Researcher: The target is D-aminoacyl-tRNA deacylase.

Target sequence: MKAVVQRVRRASVEIEGKKVGEIGKGIVVLCAFEKGDRQDMISKFSNKILNLRIFEDENGRMNYSAVDLGLEVLLISNFTVAGDTKKGRRPSYDRAMPPDEAERFFDLLFDEMKKSGLRTERGVFGARMLVSIENDGPVTLIVEL

Starting binder sequence: SIEEKEERMLLMLAIKNAGGPIPKFTMERLSDNILRADLENGQSVTLFFDKDGRPVREEIRIN

The two are predicted to dock like this:
């Protein structure tokens, strides 16, 4: 399973011109699930993302996580994150989890992230979405299991 | 410079694909400080720069 994690001043997701999720300071998590991913990996994946030390302390060092500062999370499913070219020069999504199973994993990841107590917002799996991001930094990381 | 902004868009696309392949895309300069990439998978990314050339905002259209 893979995620792109972005540090944000604020972010939102709109569907058909309506805002369905919005956060202030925190992280946007663009995630995708892959064939061979297991449900028992989700707790570790959530903890790894939420405990990334990407927020600066009083000395300007990146020593704080979203959990440490009680910050907010916007979780978005993005199929593009699971692309692979190992067998050819064209991008392939053959490693991506089938949609019905991926939706279940997305729901489980969202529920797991909510257990942190952080304000956690989400997009709608499979919907056409407009994600708006105000960068903080920018700081962008890739997280994999 | 515009070349630096284009390089930042390319880096952003590479990161958003988690080090995997970037779908074929077209890039369009909407203004001096706004670039849009339209990916062949139907997604688009718009990157907004401040006057100093730093990326400050982005919009991702997911289909």
């Amino acid at each position: 399973m893979k995620a792109v994690v972005q540090r944000v001043r604020r972010a939102s997701v709109e569907i058909e011109g309506k805002k369905v999720g919005e956060i202030g300071k925190g992280i946007v998590v663009l995630c995708a699930f892959e064939k061979g991913d297991r449900q028992d990996m989700i707790s570790k994946f959530s903890n790894k993302i939420l405990n990334l030390r990407i927020f600066e302390d009083e000395n300007g060092r990146m020593n704080y996580s979203a959990v440490d500062l009680g910050l907010e999370v916007l979780l978005i499913s993005n199929f593009t994150v699971a692309g692979d070219t190992k067998k050819g020069r064209r991008p392939s999504y053959d490693r991506a989890m089938p949609p019905d199973e991926a939706e279940r994993f997305f729901d489980l990841l969202f529920d797991e992230m909510k257990k942190s107590g952080l304000r956690t917002e989400r997009g709608v799996f499979g919907a056409r979405m407009l994600v708006s991001i105000e960068n903080d930094g920018p700081v962008t990381l890739i997280v994999e299991l | 410079s515009i070349e630096e902004k284009e390089e930042r868009m390319l880096l952003m696309l590479a990161i958003k694909n988690a080090g995997g392949p970037i779908p074929k895309f077209t890039m369009e300069r909407l203004s001096d400080n706004i670039l849009r990439a339209d990916l062949e998978n139907g997604q688009s990314v718009t990157l907004f720069f401040d006057k100093d050339g730093r990326p400050v905002r982005e919009e991702i259209r997911i289909n």

The structures and binding outcomes discussed here are computed predictions, not measurements.

What would you expect M12Q to do to the strength of binding?

Modeller: Probably weaken it, so the starting design remains the running best. Neither Met12 nor Gln12, in the binder's first helix, touches the target steadily, so the effect seems indirect. Binder Ile15, Pro55 and Val56 lose contacts with target Ile142, Pro138 and Asn135, respectively, although binder Glu59 settles against target Leu130 and Ser132.

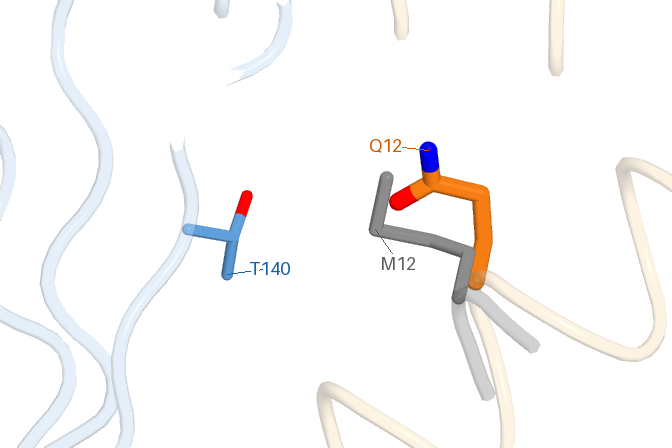
M12Q is shown with target Thr140, with the old side chain gray, the new one orange and the target blue. Here and below, any dashes link polar atoms that lie close in one sampled model; the discussion ignores those that don't recur across predictions.

Researcher: Does I62A reduce how well the binder holds on?

Modeller: Yes, the predicted hold is greatly reduced. Ile62, on the binder's fourth strand, rests against target Asn78 and Met129 and pairs with the Met129 backbone. The mutant has no reliable bound position, perhaps because alanine is too small to fill that space.

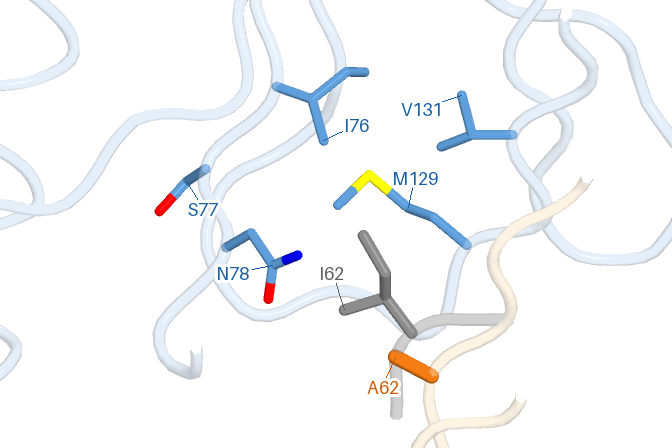
I62A is overlaid on the earlier pose, with target Asn78 and Met129.

Researcher: Is E58P worth making?

Modeller: Probably not; binding is predicted to fall steeply. On the same strand, binder Glu58 hydrogen-bonds to target Gln6 and Asn135 and pairs with the backbone of target Ile133. Proline lacks both the polar tip and a backbone NH, which may be why the mutant cannot be placed with confidence.

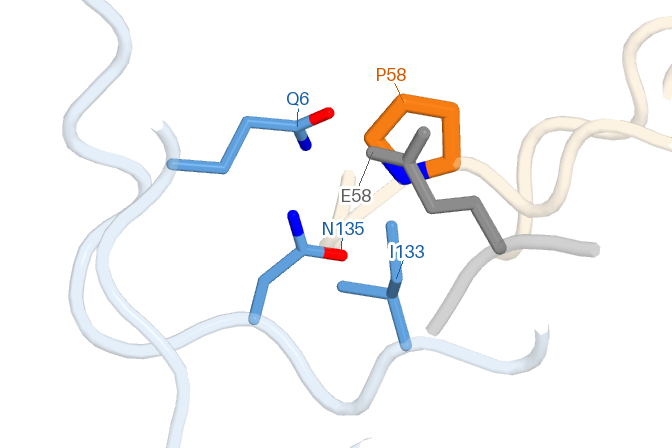
E58P is overlaid on the earlier pose, with target Gln6, Ile133 and Asn135.

Researcher: How do A18S and P21V together change affinity?

Modeller: They probably raise it, and this mutant becomes the running best. In the binder's helix, Ala18 lies against target Ile142, whereas Ser18 grazes target Thr80, Gly83 and Tyr93. In the following loop, Val21 keeps proline's contacts with target Asp84 and Thr85 and adds Pro91, a suitably nonpolar partner. Binder Lys16 leaves target Gln6, replaces binder Ile15 against target Thr140 and Ile142, and hydrogen-bonds to the Thr140 backbone. Neither mutation can be credited alone.

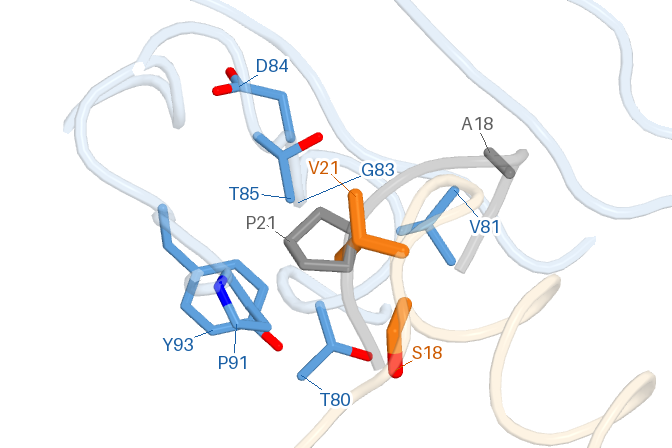
A18S and P21V are shown with target Thr80, Asp84, Thr85 and Pro91.

Researcher: Is R54N predicted to improve on the running best?

Modeller: No, it is a large predicted step backward. Binder Arg54 reaches from a loop to hydrogen-bond with the backbone of target Gly137. Asparagine, possibly too short, finds no lasting contact, and binder Lys16 also loses its bond to target Thr140.

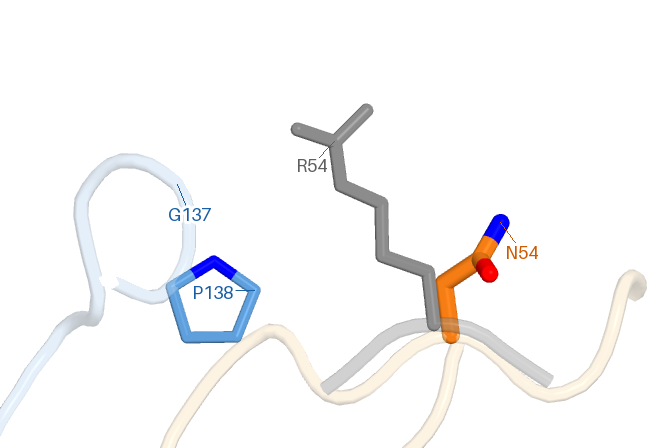
R54N is shown with target Gly137 and Pro138.

Researcher: Predict the effect of S18A with Q43N on complex formation.

Modeller: It is predicted to be disfavoured. Binder Ala18 returns to target Ile142, while shortening Gln43 on the binder's third strand trades a hydrogen bond to target Asn78 for a faint touch on Phe79. Binder Asn17 and Gly19 lose their backbone bonds to target Thr80, and binder Lys16 its bond to target Thr140. Either mutation could be responsible.

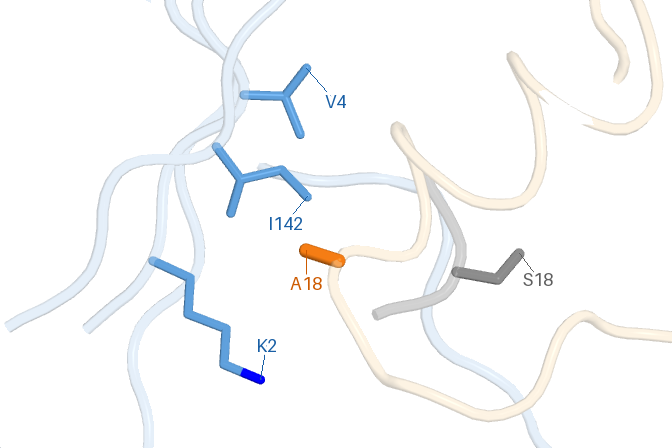
S18A is shown with target Lys2, Val4 and Ile142, with the old binder overlaid on the new pose.

Researcher: What would you expect from S18N with R54H?

Modeller: Probably much weaker binding. Neither new residue keeps a steady contact, so binder Ser18's light touches and Arg54's bond to target Gly137 both disappear. That fits the R54N result, though S18N may contribute.

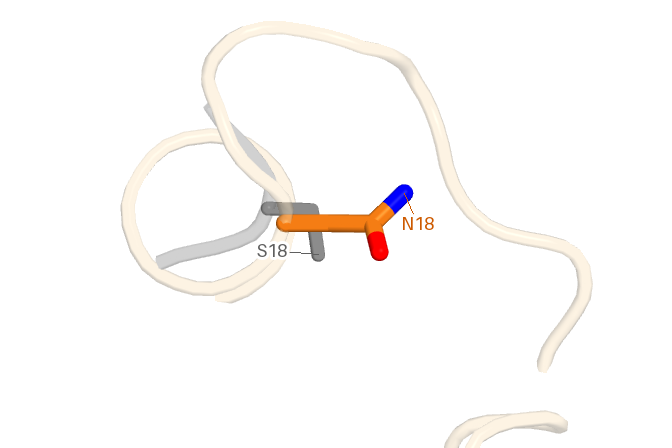
S18N is shown with the old binder overlaid on the new pose.

Researcher: Do R54K and E59K loosen the binder's hold?

Modeller: Yes, severely in the prediction, which gives no dependable complex. Lysine keeps binder Arg54's charge but may not reproduce its bond to target Gly137. E59K reverses a charge on the fourth strand that only skims target Leu130, Val131 and Ser132. The two effects cannot be separated.

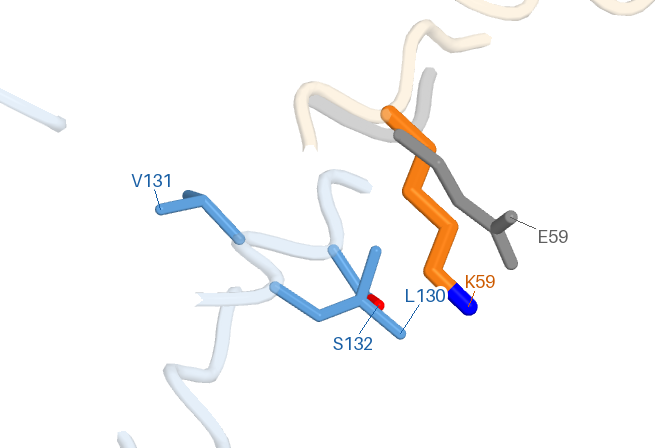
E59K is overlaid on the earlier pose, with target Leu130, Val131 and Ser132.

Researcher: Is K16H with E58P worthwhile?

Modeller: Probably not; predicted binding drops sharply, and the binder's placement becomes uncertain. Histidine may not match binder Lys16's reach to target Thr140 and Ile142, but E58P is already very damaging alone in the starting design, so this says little about K16H.

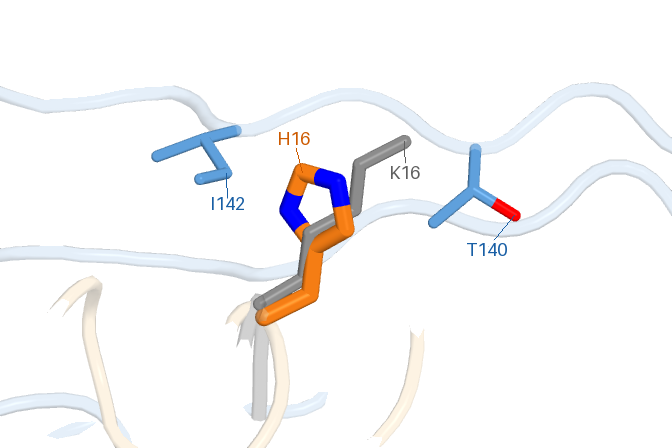
K16H is overlaid on the earlier pose, with target Thr140 and Ile142.

Researcher: How does E58R change affinity?

Modeller: It probably lowers it greatly, with no convincing bound arrangement. Arginine is longer than binder Glu58 and donates hydrogen bonds where glutamate accepts them, which plausibly suits target Gln6 and Asn135 poorly.

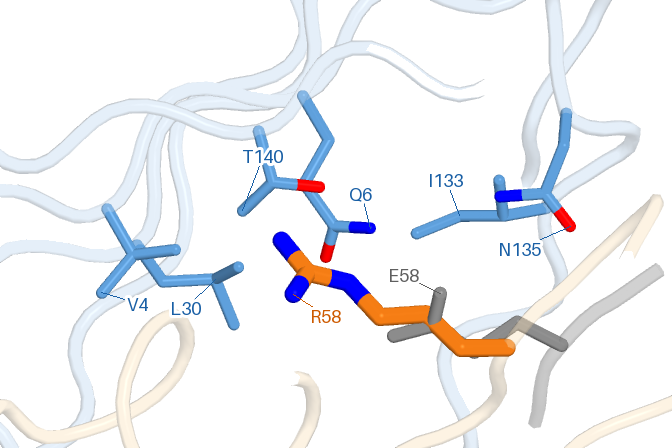
E58R is overlaid on the earlier pose, with target Gln6, Ile133 and Asn135.

Researcher: Is R57A with E58M a predicted improvement?

Modeller: No, a large predicted setback, with no trustworthy placement. Methionine cannot replace binder Glu58's hydrogen bonds to target Gln6 and Asn135. Neighbouring binder Arg57 bonds to Asn135 through its backbone, which alanine could in principle do too, but either mutation may matter.

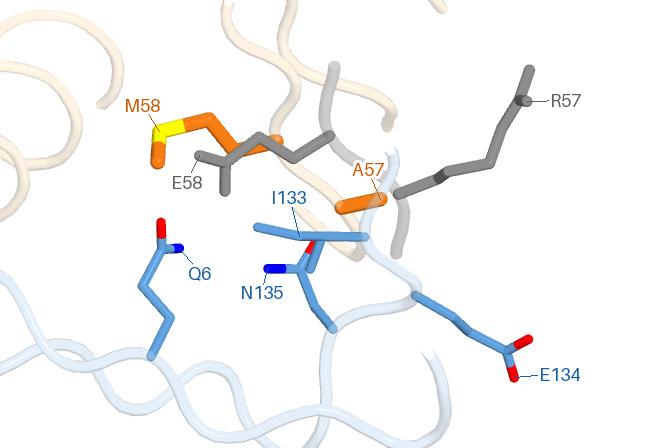
R57A and E58M are overlaid on the earlier pose, with target Gln6, Glu134 and Asn135.

Researcher: Predict the effect of N17L on complex formation.

Modeller: It is predicted to be favoured, and N17L joins A18S and P21V in the running best. In the binder's helix, Leu17 keeps asparagine's backbone bonds to target Thr80 and Val81 and also nestles against target Val4. Covering that nonpolar side chain likely explains the gain.

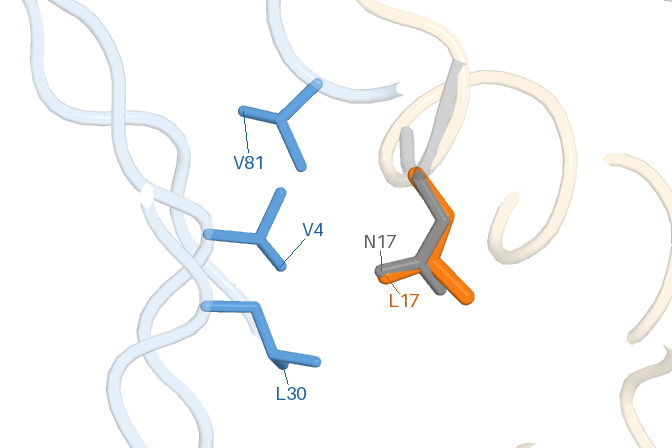
N17L is shown with target Val4, Leu30 and Val81.

Researcher: What would you expect I62F to do to binding strength?

Modeller: Probably nothing, so the binder keeps Ile62. Phenylalanine preserves the contacts with target Asn78 and Met129, including the backbone pairing, and also reaches target Ile76 and Val131. The site seems to accept extra hydrophobic bulk without rewarding it.

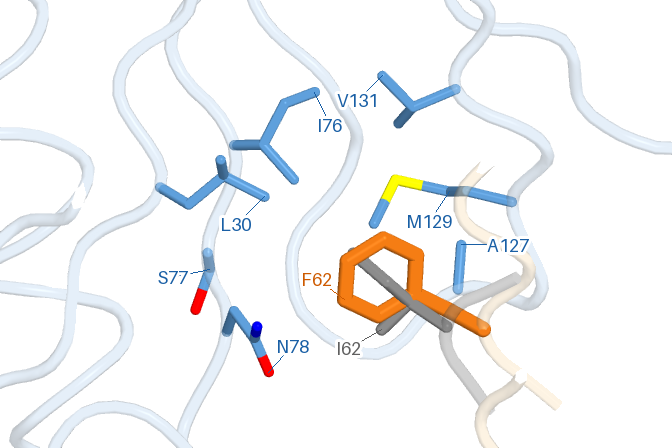
I62F is shown with target Ile76, Asn78, Met129 and Val131.

Researcher: Does E58Q reduce the hold?

Modeller: No, the predicted hold is about the same, and the binder keeps Glu58. Glutamine loses the bond to target Asn135 but retains the one to Gln6, along with the packing and backbone pairing at Ile133. The negative charge and that Asn135 bond therefore appear dispensable.

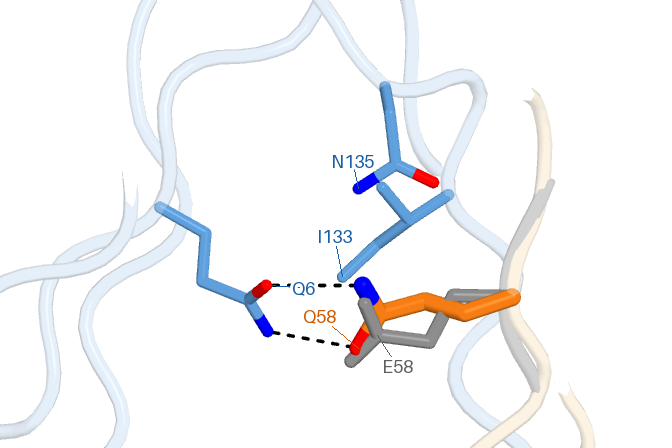
E58Q is shown with target Gln6, Ile133 and Asn135.

Researcher: Is V56H worth it?

Modeller: Not for binding; no real change is expected, and Val56 stays on the binder's fourth strand. Both residues pair with target Asn135 backbone to backbone, which may be why the swap matters little.

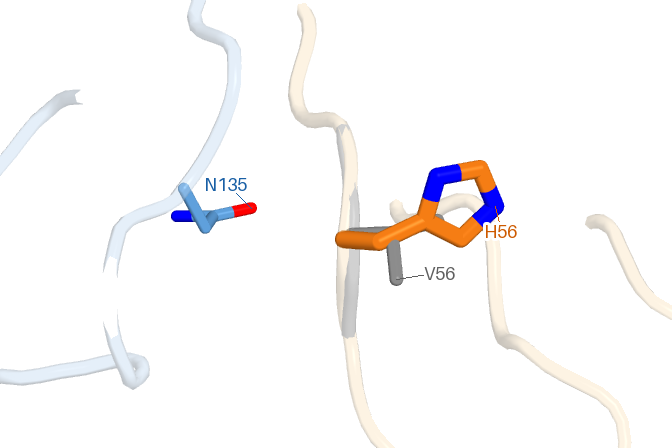
V56H is shown with target Asn135.

Researcher: How does R57Q change affinity?

Modeller: It probably lowers it greatly, and the mutant has no reliable position on the target. In the running best, binder Arg57's only steady contact is its backbone bond to target Asn135, so the contacts do not explain this loss.

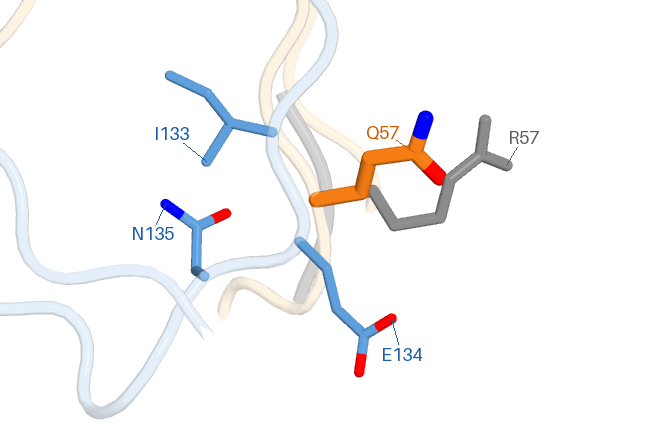
R57Q is overlaid on the earlier pose, with target Ile133, Glu134 and Asn135.

Researcher: Is P23S with E58L predicted to beat the running best?

Modeller: No, it is a predicted step backward. In the binder's loop, Ser23 loses proline's glancing contact with target Pro91. Binder Leu58 still pairs with and leans on target Ile133 but cannot hydrogen-bond to Gln6 or Asn135. The backbone bond to target Asn135 passes from binder Arg57 to Pro55, and binder Val21 and Gln43 gain contacts with target Gly83 and Thr80, respectively. Given E58Q, losing Gln6 is a plausible cause, though P23S may contribute.

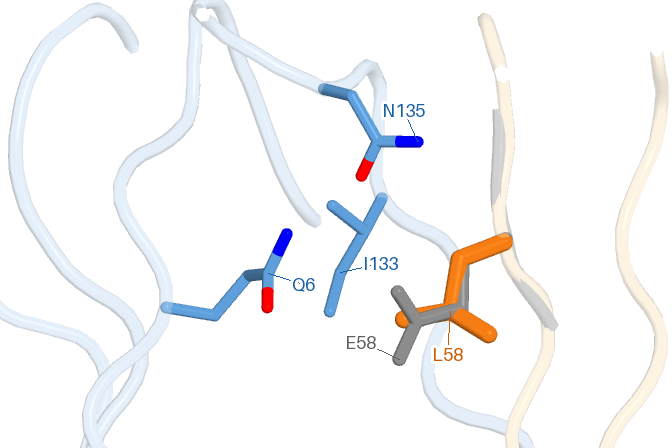
E58L is shown with target Gln6, Ile133 and Asn135.

Researcher: Predict the effect of K16H with R57F on complex formation.

Modeller: It is predicted to be strongly disfavoured, with no credible bound structure. Histidine may disturb binder Lys16's contacts with target Thr140 and Ile142, but R57Q suggests that losing binder Arg57 could suffice.

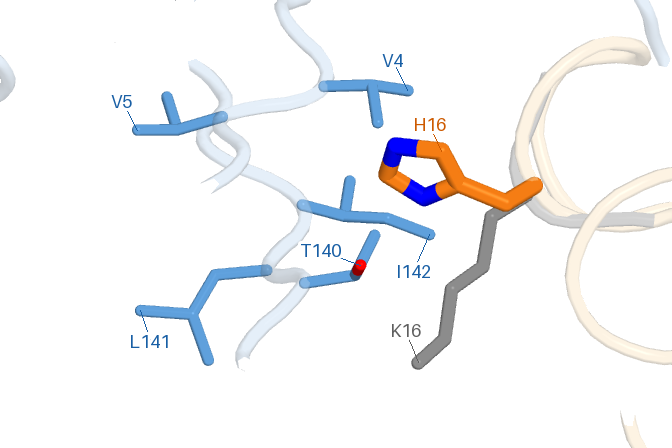
K16H is overlaid on the earlier pose, with target Val4, Thr140 and Ile142.

Researcher: What would you expect from L13M with R57H?

Modeller: Probably far weaker binding, again with uncertain placement. Leu13 in the binder's helix only brushes target Gln6 and Thr140. Suspicion falls on replacing binder Arg57 beside target Asn135, although this pair does not isolate it.

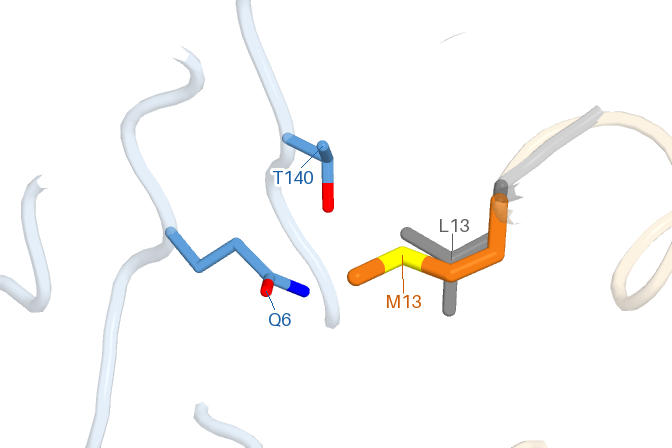
L13M is overlaid on the earlier pose, with target Gln6 and Thr140.

Researcher: Which design is best overall?

Modeller: The one carrying N17L, A18S and P21V. It is predicted to bind far better than the start, with a confidently modelled interface.

Its sequence is: SIEEKEERMLLMLAIKLSGGVIPKFTMERLSDNILRADLENGQSVTLFFDKDGRPVREEIRIN

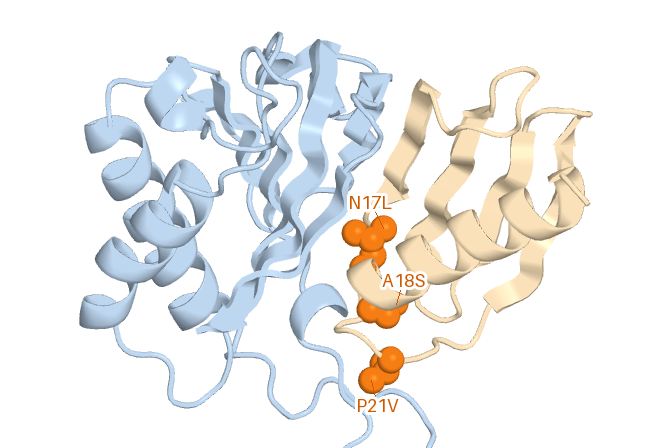
The final complex has the target in pale blue, the binder in pale orange and the changed side chains as orange spheres.

Researcher: What does this target want from a binder?

Modeller: The predictions favour a strand whose residues 56, 58, 60 and 62 pair with the backbones of target Asn135, Ile133, Val131 and Met129. Binder position 58 suits glutamate or glutamine, able to hydrogen-bond with target Gln6. Position 62 suits a substantial hydrophobic side chain, isoleucine or phenylalanine, while 56 accepts valine or histidine.

On the binder's helix and loop, they favour Lys16 against target Thr140 and Ile142, nonpolar Leu17 against target Val4, and backbone bonds to target Thr80 and Val81. Binder Ser18 and Val21 help as a pair, with the valine against target Asp84, Thr85 and Pro91.

They also favour keeping binder Arg54 and Arg57, even though no steady side-chain contact in the final complex accounts for either. Avoid replacing those arginines, shrinking position 62 to alanine, or putting proline or arginine at 58.